Substitutions in a minibinder against a SKP1-like protein

The target was a SKP1-like protein from fabids.

Target sequence: MSSSKKITLVSSDGEVFEVEEAVVMEAAAIKRMIEDDCADGKIPLPNVKSKTLSKILEYCMKHAEDKDAAGNLKSFDSDFMKVDTNTLYDLLMAANYLEIKKLLGLCCQTVTDMIKGKTPEQIRETFNIKNDFSAEEEDEIRNQNKWAFE

Starting binder sequence: MSELEQLLEIIYYALPYLQRQLKRKLKKQLEEMFEEYLERLEEDDDDDDDEEAEEKFIKQVIEQIKNLIKLLKELKKTIVNDYLEEYLEKKEKQ

The two are predicted to dock like this:
Amino acid sequence: MSSSKKITLVSSDGEVFEVEEAVVMEAAAIKRMIEDDCADGKIPLPNVKSKTLSKILEYCMKHAEDKDAAGNLKSFDSDFMKVDTNTLYDLLMAANYLEIKKLLGLCCQTVTDMIKGKTPEQIRETFNIKNDFSAEEEDEIRNQNKWAFE
Amino acid sequence: MSELEQLLEIIYYALPYLQRQLKRKLKKQLEEMFEEYLERLEEDDDDDDDEEAEEKFIKQVIEQIKNLIKLLKELKKTIVNDYLEEYLEKKEKQ
């Protein structure tokens, strides 16, 4: 246990993270990179910035540590998802890229819970999405899909 | 039936906003990868490595596009399943 193998991850902005191999085994993409004989155990993660990778590793460490503490993990997951919308997007993209199924499911469920019962305008505000559809584009979307709401 | 109408509204009106934002994040990622690729080409001293680097870059781009498509499918699946499960639960309690 205390002598487990260490893996070095390098974020897209160059920050280096050293973690135990067991921590990242839920990330299938990282697992494959380890199995493909990455030299020196250094694994570059393009498109995952250090801030997002740090949060990803926080999740992975807690889940690897507390396999049988179901109550603690549920409470941890709930608190972990108390993030702003931009961070949620970054977590979605990173969890999908790294193939962390449990985290991806958690992120998708969080998005789903946040959109229930809301209009497109309310969803845009909830997720702090700058609306860069023109008024003509929005009308076109509404007209093309009007049959679905009658 | 109001729950089914809400699901259709989510699919046809709300999802395009979410999908566009995720596509924008992918576009930014691809642009950064392309700039790094160009910097490597200018610093390399061997033209044979340029062809291998181009093939690797193209494979990486295709992989990222496939990953976004997979993410969008999973997000749609999660939304649809959640709404249908709630609809079915309410119908059983009636």

All structures and changes in binding described here were computed predictions, not laboratory measurements.

Design 1. The starting binder, the first template, received Tyr12His and Leu71Phe. Tyr12, on helix 1, had rested against the target's Trp147, Ala148 and Phe149, and Leu71, on helix 2, against its Leu92, Met93 and Asn96. With both in place, the binder was predicted to underperform the template by a wide margin. It could not be placed reliably on the target. Phenylalanine may have crowded the leucine's site, or histidine may have covered the aromatic patch poorly.

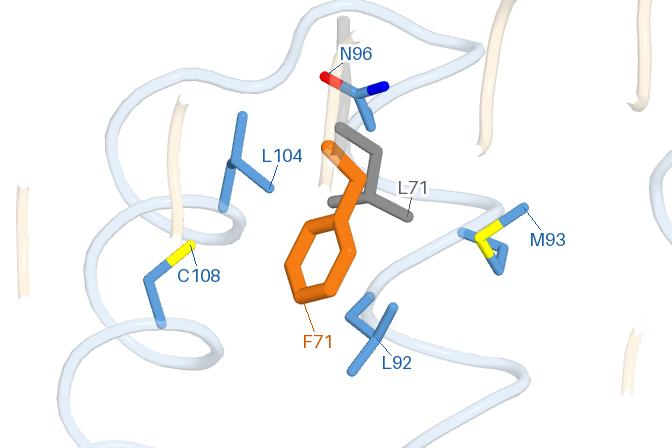
Leu71Phe near the target's Leu92, Met93 and Asn96, with the old side chain gray, the new one orange and target residues blue. In every panel, a dashed line is a polar contact in that particular model; a bond that most other predictions lack is treated as absent in the text.

Design 2. Gln64His and Lys70Tyr both altered helix 2. Gln64 had lain against the target's Tyr97, while Lys70 only grazed its Asn96 and Glu99. The modelled binder appeared to fall far short of the template. No dependable pose emerged, leaving it unclear which of the two rings, each replacing a flexible polar side chain, was unwelcome.

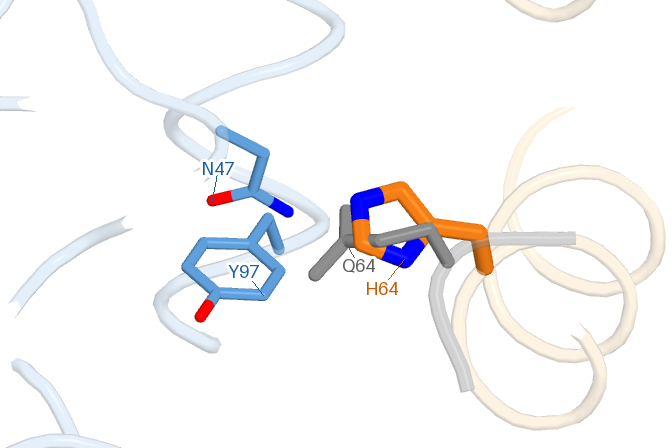
Gln64His beside the target's Asn47 and Tyr97.

Design 3. Ile10Gln and Leu18Lys changed two helix 1 residues that had packed against the target's Ile115 and against its Tyr89 and Phe127, respectively. The pair made for a much worse predicted binder, with no trustworthy docking. Burying polar groups, especially a charge, against so hydrophobic a surface was probably costly.

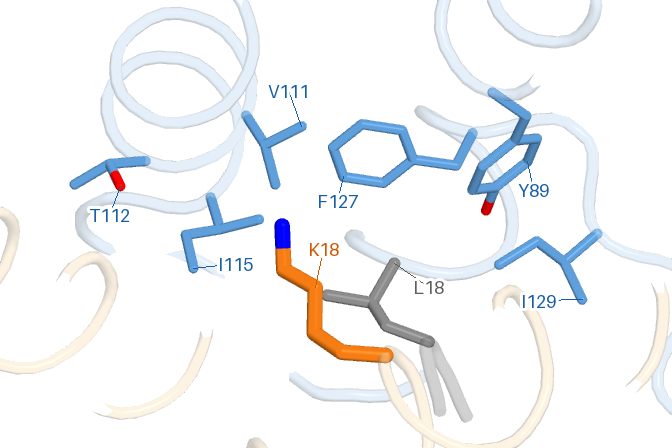
Leu18Lys laid onto the earlier design's pose, near the target's Tyr89, Val111 and Phe127.

Design 4. Leu8Thr changed a residue with no lasting target contact, and Leu71Tyr returned to the leucine seated on the target's Leu92, Met93 and Asn96. With these in place, the binder was predicted to do far worse than the template. Its position was again uncertain. A second setback with an aromatic residue at 71 suggested limited room there, although threonine could also have weakened helix 1.

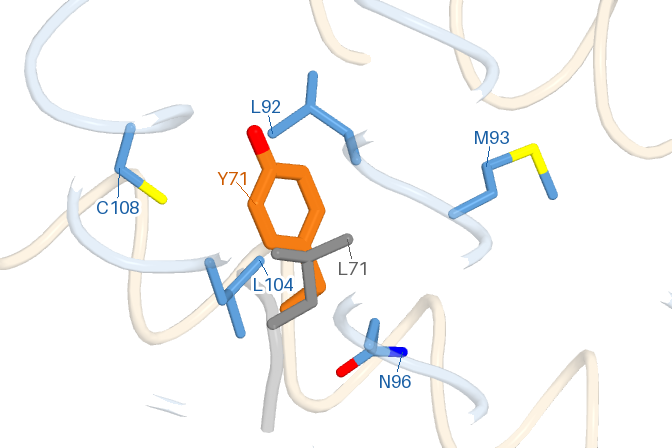
Leu71Tyr among the target's Leu92, Met93, Asn96, Leu104 and Cys108.

Design 5. Lys28Arg was paired with Glu86Tyr. Lys28 had merely brushed the target's Lys49, whereas Glu86, on helix 2, formed a salt bridge with its Lys116. In the prediction, the binder appeared to underperform the template. Neither new residue held on to the target, though the binder's Tyr17 gained contact with the target's Ile129. The lost charge pair was a plausible cause.

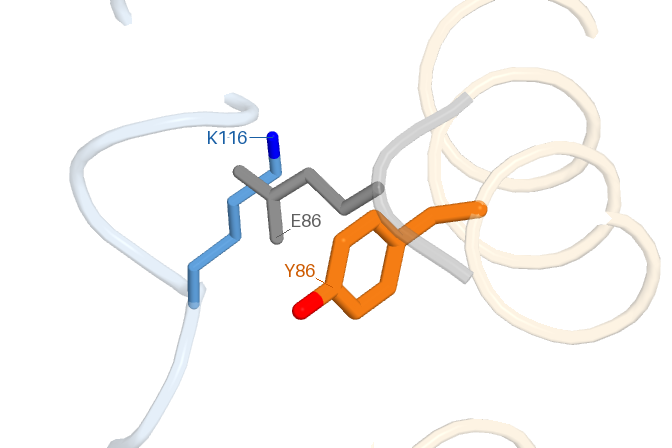
Glu86Tyr beside the target's Lys116.

Design 6. Glu9Ser and Lys25Asn shortened two helix 1 side chains. Glu9 had touched the target's Pro120. Lys25 had reached across the target's Tyr89 and Met93, hydrogen bonding to its Asn86 and pairing with its Asp90. Against the target, these substitutions made for a far weaker predicted binder, whose placement was unresolved. Asparagine has neither lysine's reach nor its charge, making position 25 the likelier culprit.

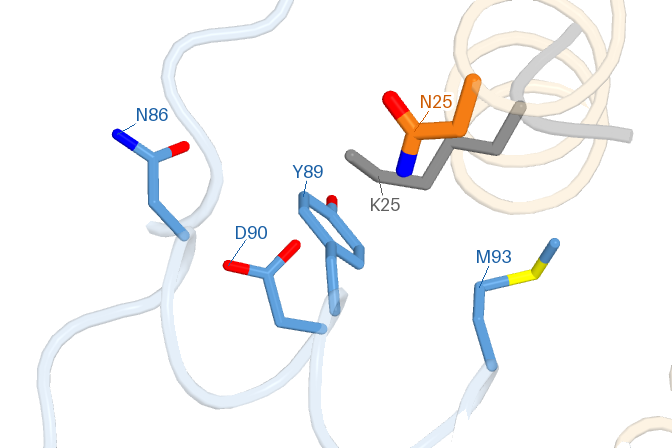
Lys25Asn near the target's Asn86, Tyr89, Asp90 and Met93.

Design 7. Pro16Gly and Glu42Ala replaced two helix 1 residues, neither in steady contact with the target. With both in place, the binder was predicted to outperform the template, and it became the new template. Gly16 just skimmed the target's Asn145, and Ala42 stayed clear. The binder's Leu22, Gln64 and Leu75 gained contacts with the target's Tyr89, Asn47 and Leu92, respectively, while Glu9 and Gln29 lost packing. Removing a mid-helix proline may have let the helix settle differently, and alanine favors helices, but neither effect was isolated.

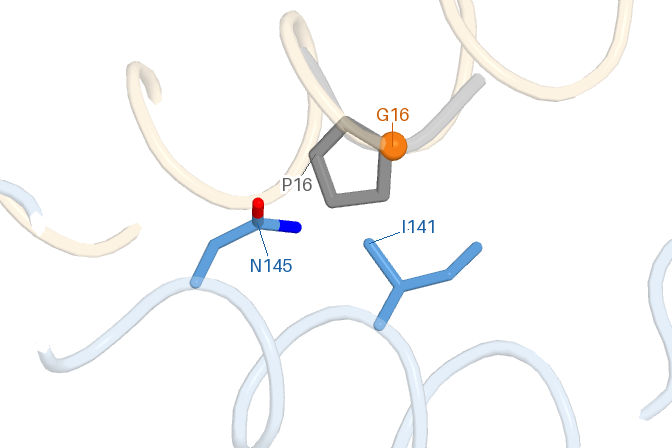
Pro16Gly near the target's Ile141 and Asn145.

Design 8. Gln21Ile and Lys25Arg lay a turn apart on helix 1. Gln21 had contacted the target's Tyr89 and Ile129, and Lys25 still engaged its Asn86, Tyr89, Asp90 and Met93. The modelled binder appeared to outbind the template by a large margin, and both substitutions were carried forward. Ile21 nestled among the target's Tyr89, Phe127, Asn131 and Phe133, a largely aromatic site that probably suited a hydrocarbon better than an amide. Arg25 kept the lysine's packing and salt bridge and hydrogen bonded to the backbone of the target's Asn86. Nearby, the binder's Tyr17, Arg20 and Arg24 gained contacts, while Leu18 and Leu22 left the target's Tyr89.

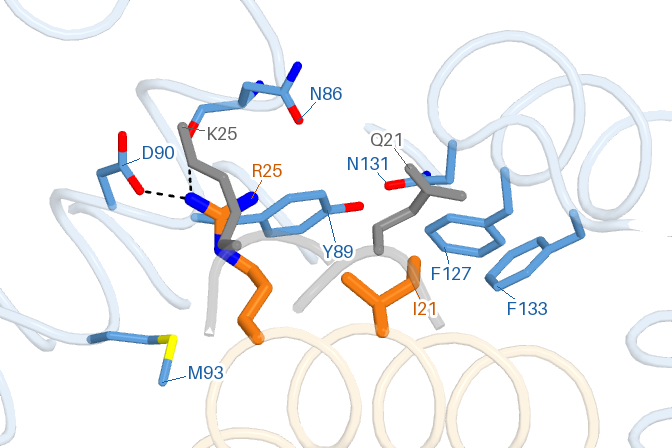
Gln21Ile and Lys25Arg with the target's Asn86, Tyr89, Asp90, Met93, Phe127 and Phe133.

Design 9. Leu8Lys and Gln60Arg put positive charges at positions, one on each helix, that had made no consistent target contact. The pair made for a worse predicted binder. Lys8 reached the target's Phe149, Arg60 reached its Pro46, and new salt bridges formed elsewhere. However, the binder's Tyr17 and Arg20 both left the target's Ile141, and Arg20 lost its pairing with the target's Glu140. The peripheral gains apparently did not make up for this.

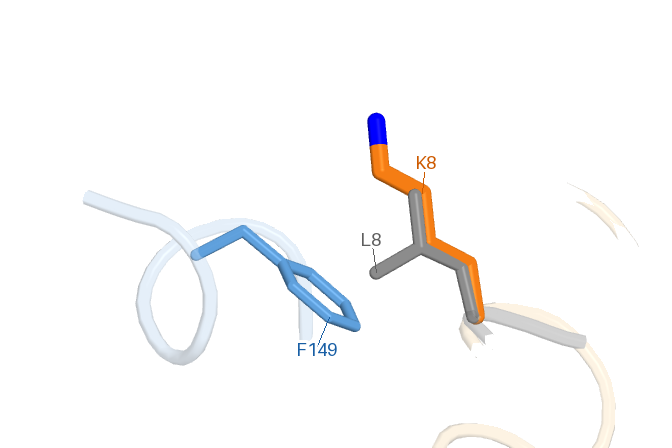
Leu8Lys by the target's Phe149, with the old binder laid onto the new pose.

Design 10. Ile10Tyr was combined with Leu71Arg. Ile10 now sat only lightly against the target's Lys118, Pro120 and Ile123, while Leu71 remained on its Leu92, Met93 and Asn96. With these in place, the binder was predicted to trail the template badly, and no credible complex emerged. Like phenylalanine and tyrosine, arginine may have been too large for position 71, though Tyr10 could have contributed.

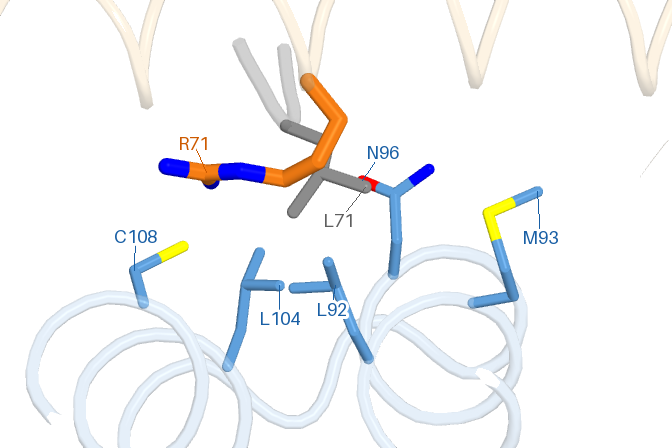
Leu71Arg among the target's Leu92, Met93, Asn96, Leu104 and Cys108.

Design 11. Tyr17Glu and Thr78Pro altered both helices. Tyr17 had packed against the target's Arg124, Phe127, Phe133 and Ile141 and hydrogen bonded to its Glu138, while Thr78 rested on its Cys108. The modelled binder appeared far inferior to the template and had no well-defined pose. Either change could have sufficed: glutamate swapped a well-packed ring for a charge near an acidic target residue, and proline probably disrupted helix 2.

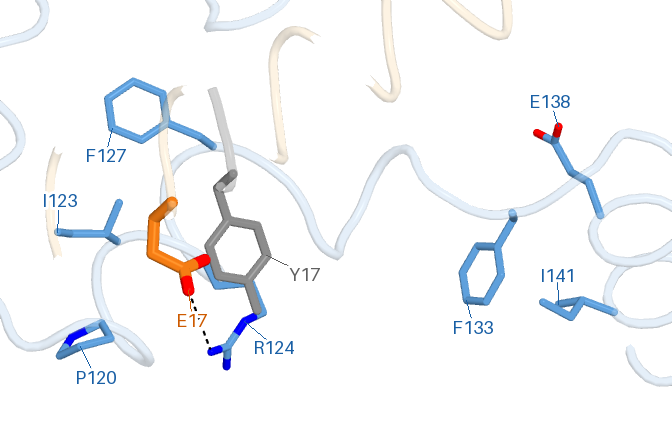
Tyr17Glu amid the target's Arg124, Phe127, Phe133, Glu138 and Ile141.

Design 12. Lys76Glu and Lys77Glu reversed two charges on helix 2, neither of which had engaged the target steadily. They made for an essentially unchanged predicted binder, and the template was kept. The glutamates also stayed off the target, which probably explained the tolerance, and the binder's Glu9 picked up contact with the target's Phe149.

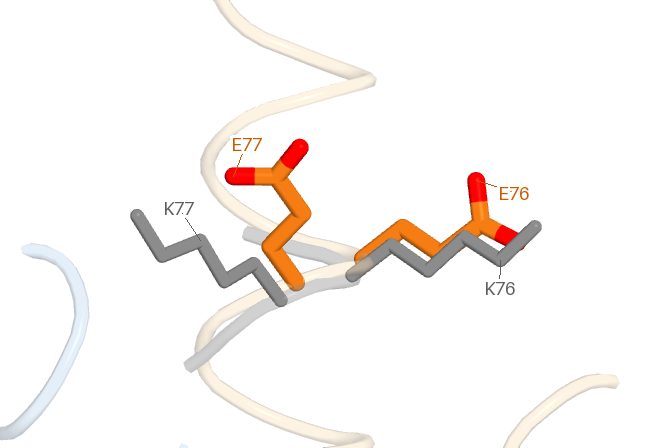
Lys76Glu and Lys77Glu, with no target residue close enough to be drawn.

Design 13. Tyr13Leu and Arg24Asn both lay on helix 1. Tyr13 had touched the target's Pro120 and Ile141, and Arg24 had bonded to its Asn131 backbone, leaned on its Phe133 and paired with its Glu137. With both in place, the binder was predicted to roughly match the template, which was retained. Leu13 kept only the target's Pro120, Asn24 disengaged, and the binder's Arg20 lost its hydrogen bond to the target's Gln144. The lost interactions were evidently dispensable, perhaps because solvent competed for the polar ones.

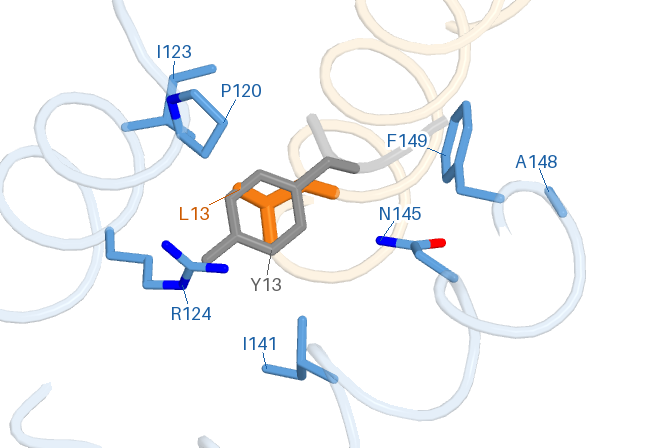
Tyr13Leu near the target's Pro120, Ile123 and Ile141.

Design 14. Lys70Asp and Tyr83Glu added acids to helix 2. Lys70 had grazed the target's Asn96 and Glu99, while Tyr83 lay on its Ile115 and Lys116 and hydrogen bonded to the Ile115 backbone. In the prediction, the binder appeared to underperform the template. Asp70 skimmed the target's Asn96, and Glu83 made only glancing contact where the ring had been. Lost packing, an acid near the target's Glu99 or aspartate's poor helix propensity could each have mattered.

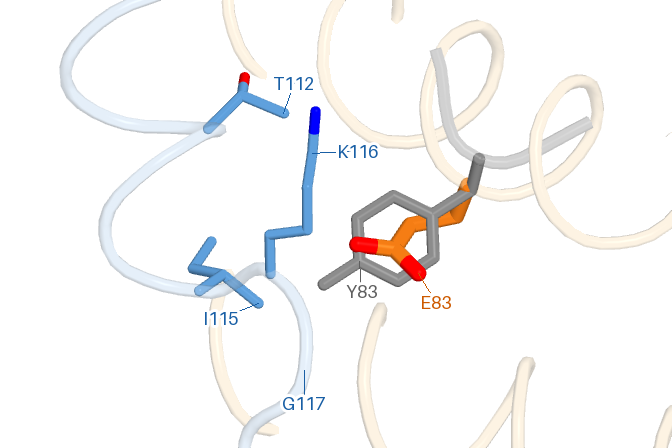
Tyr83Glu beside the target's Ile115 and Lys116.

Design 15. Arg25Lys restored the original lysine at the site formed by the target's Asn86, Tyr89, Asp90 and Met93, and came with Asp82Leu. Asp82 had touched the target's Thr112, bonded to its Gln109 and paired with its Lys116, despite lying near its Asp113. The pair made for a weaker predicted binder. Lys25 kept much the same partners, but Leu82 retained only the target's Thr112, and the binder's Tyr83 slipped off the target's Lys116. The polar losses around position 82 seemed the likelier cause, though arginine's own contribution remained unseparated.

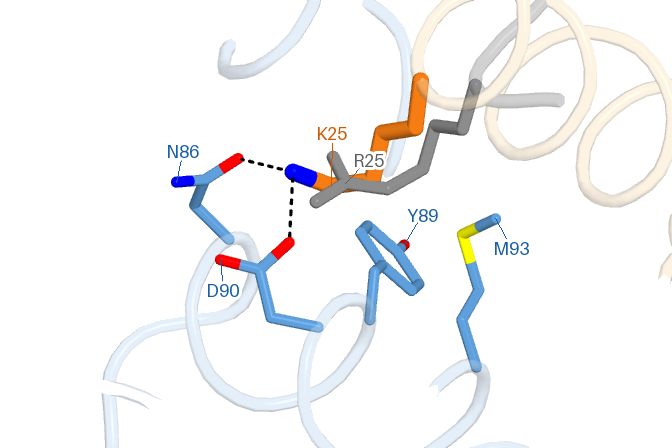
Arg25Lys with the target's Asn86, Tyr89, Asp90 and Met93.

Design 16. Leu22Val and Gln29Tyr changed helix 1, where Leu22 had packed on the target's Leu92 and Met93 and Gln29 had only brushed its Asn47 and Met93. With these in place, the binder was predicted to fall well below the template. Tyr29 hydrogen bonded to the target's Asn47 and Pro46 backbone, but Val22 scarcely reached its Met93. As in design 9, the binder's Tyr17 and Arg20 changed partners, giving up the target's Ile141 and Glu140. Valine was probably too short, or the new tyrosine shifted the helix.

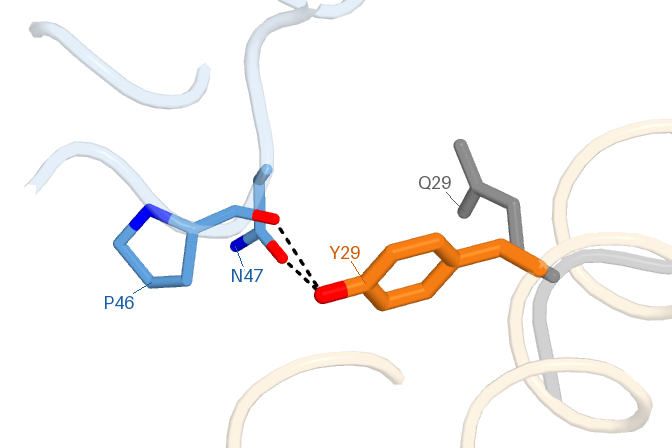
Gln29Tyr by the target's Pro46 and Asn47, with the old binder laid onto the new pose.

Design 17. Tyr13Asp and Tyr83Ile removed the rings that had rested on the target's Pro120 and Ile141 and on its Ile115 and Lys116, respectively. The modelled binder appeared to match the template, which stayed in place. Both new residues touched the target only faintly, while the binder's Ile10 and Tyr17 gained packing on the target's Ile123, perhaps compensating. Neither ring seemed essential, so the decline in design 14 more likely reflected its acids than the loss of Tyr83.

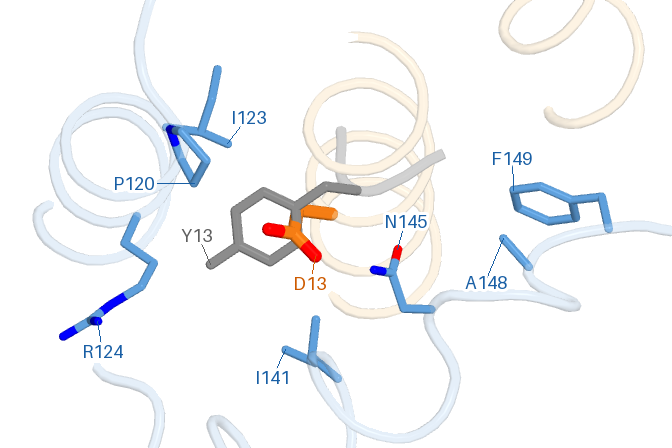
Tyr13Asp near the target's Pro120, Ile123, Ile141 and Asn145.

The best binder overall was design 8, carrying Pro16Gly, Gln21Ile, Lys25Arg and Glu42Ala. It was predicted to bind far better than the starting design, with a confidently modelled interface.

Final binder sequence: MSELEQLLEIIYYALGYLQRILKRRLKKQLEEMFEEYLERLAEDDDDDDDEEAEEKFIKQVIEQIKNLIKLLKELKKTIVNDYLEEYLEKKEKQ

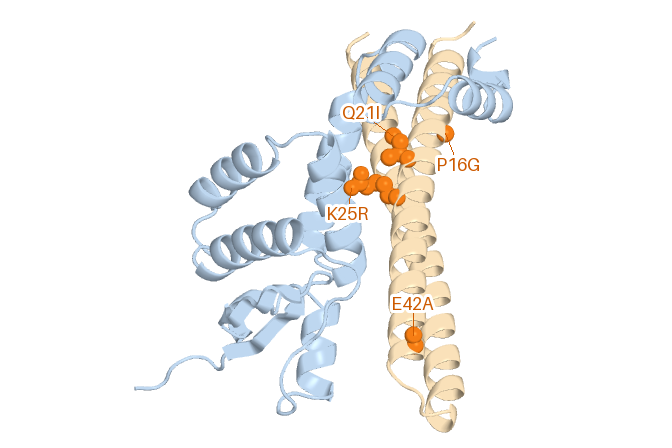
The final complex, with the target pale blue, the binder pale orange and side chains that differ from the start as orange spheres.

The predictions favored a hydrophobic center spanning both binder helices, although the paired substitutions made each assignment an inference. On helix 1, this meant tyrosine at 17 and isoleucine at 21 against the target's Phe127 and Phe133, with leucines at 18 and 22 on its Val111 and Phe127 and its Leu92 and Met93, respectively. On helix 2, it meant leucine at 71, with Leu75, Thr78 and Ile79 covering the target from Cys108 to Ile115. Around that center, the models favored a long basic residue at 25 for the target's Asp90, acids at 82 and 86 near its Lys116, and Arg20 seated by its Glu140 and Ile141.

Binder positions 13, 24, 76 and 77 tolerated change, and 83 accepted isoleucine. The predictions argued against larger side chains at 71, charges at 17 or 18, short residues at 22 or 25, mid-helix prolines, and peripheral contacts gained at the expense of the packing of Tyr17 and Arg20.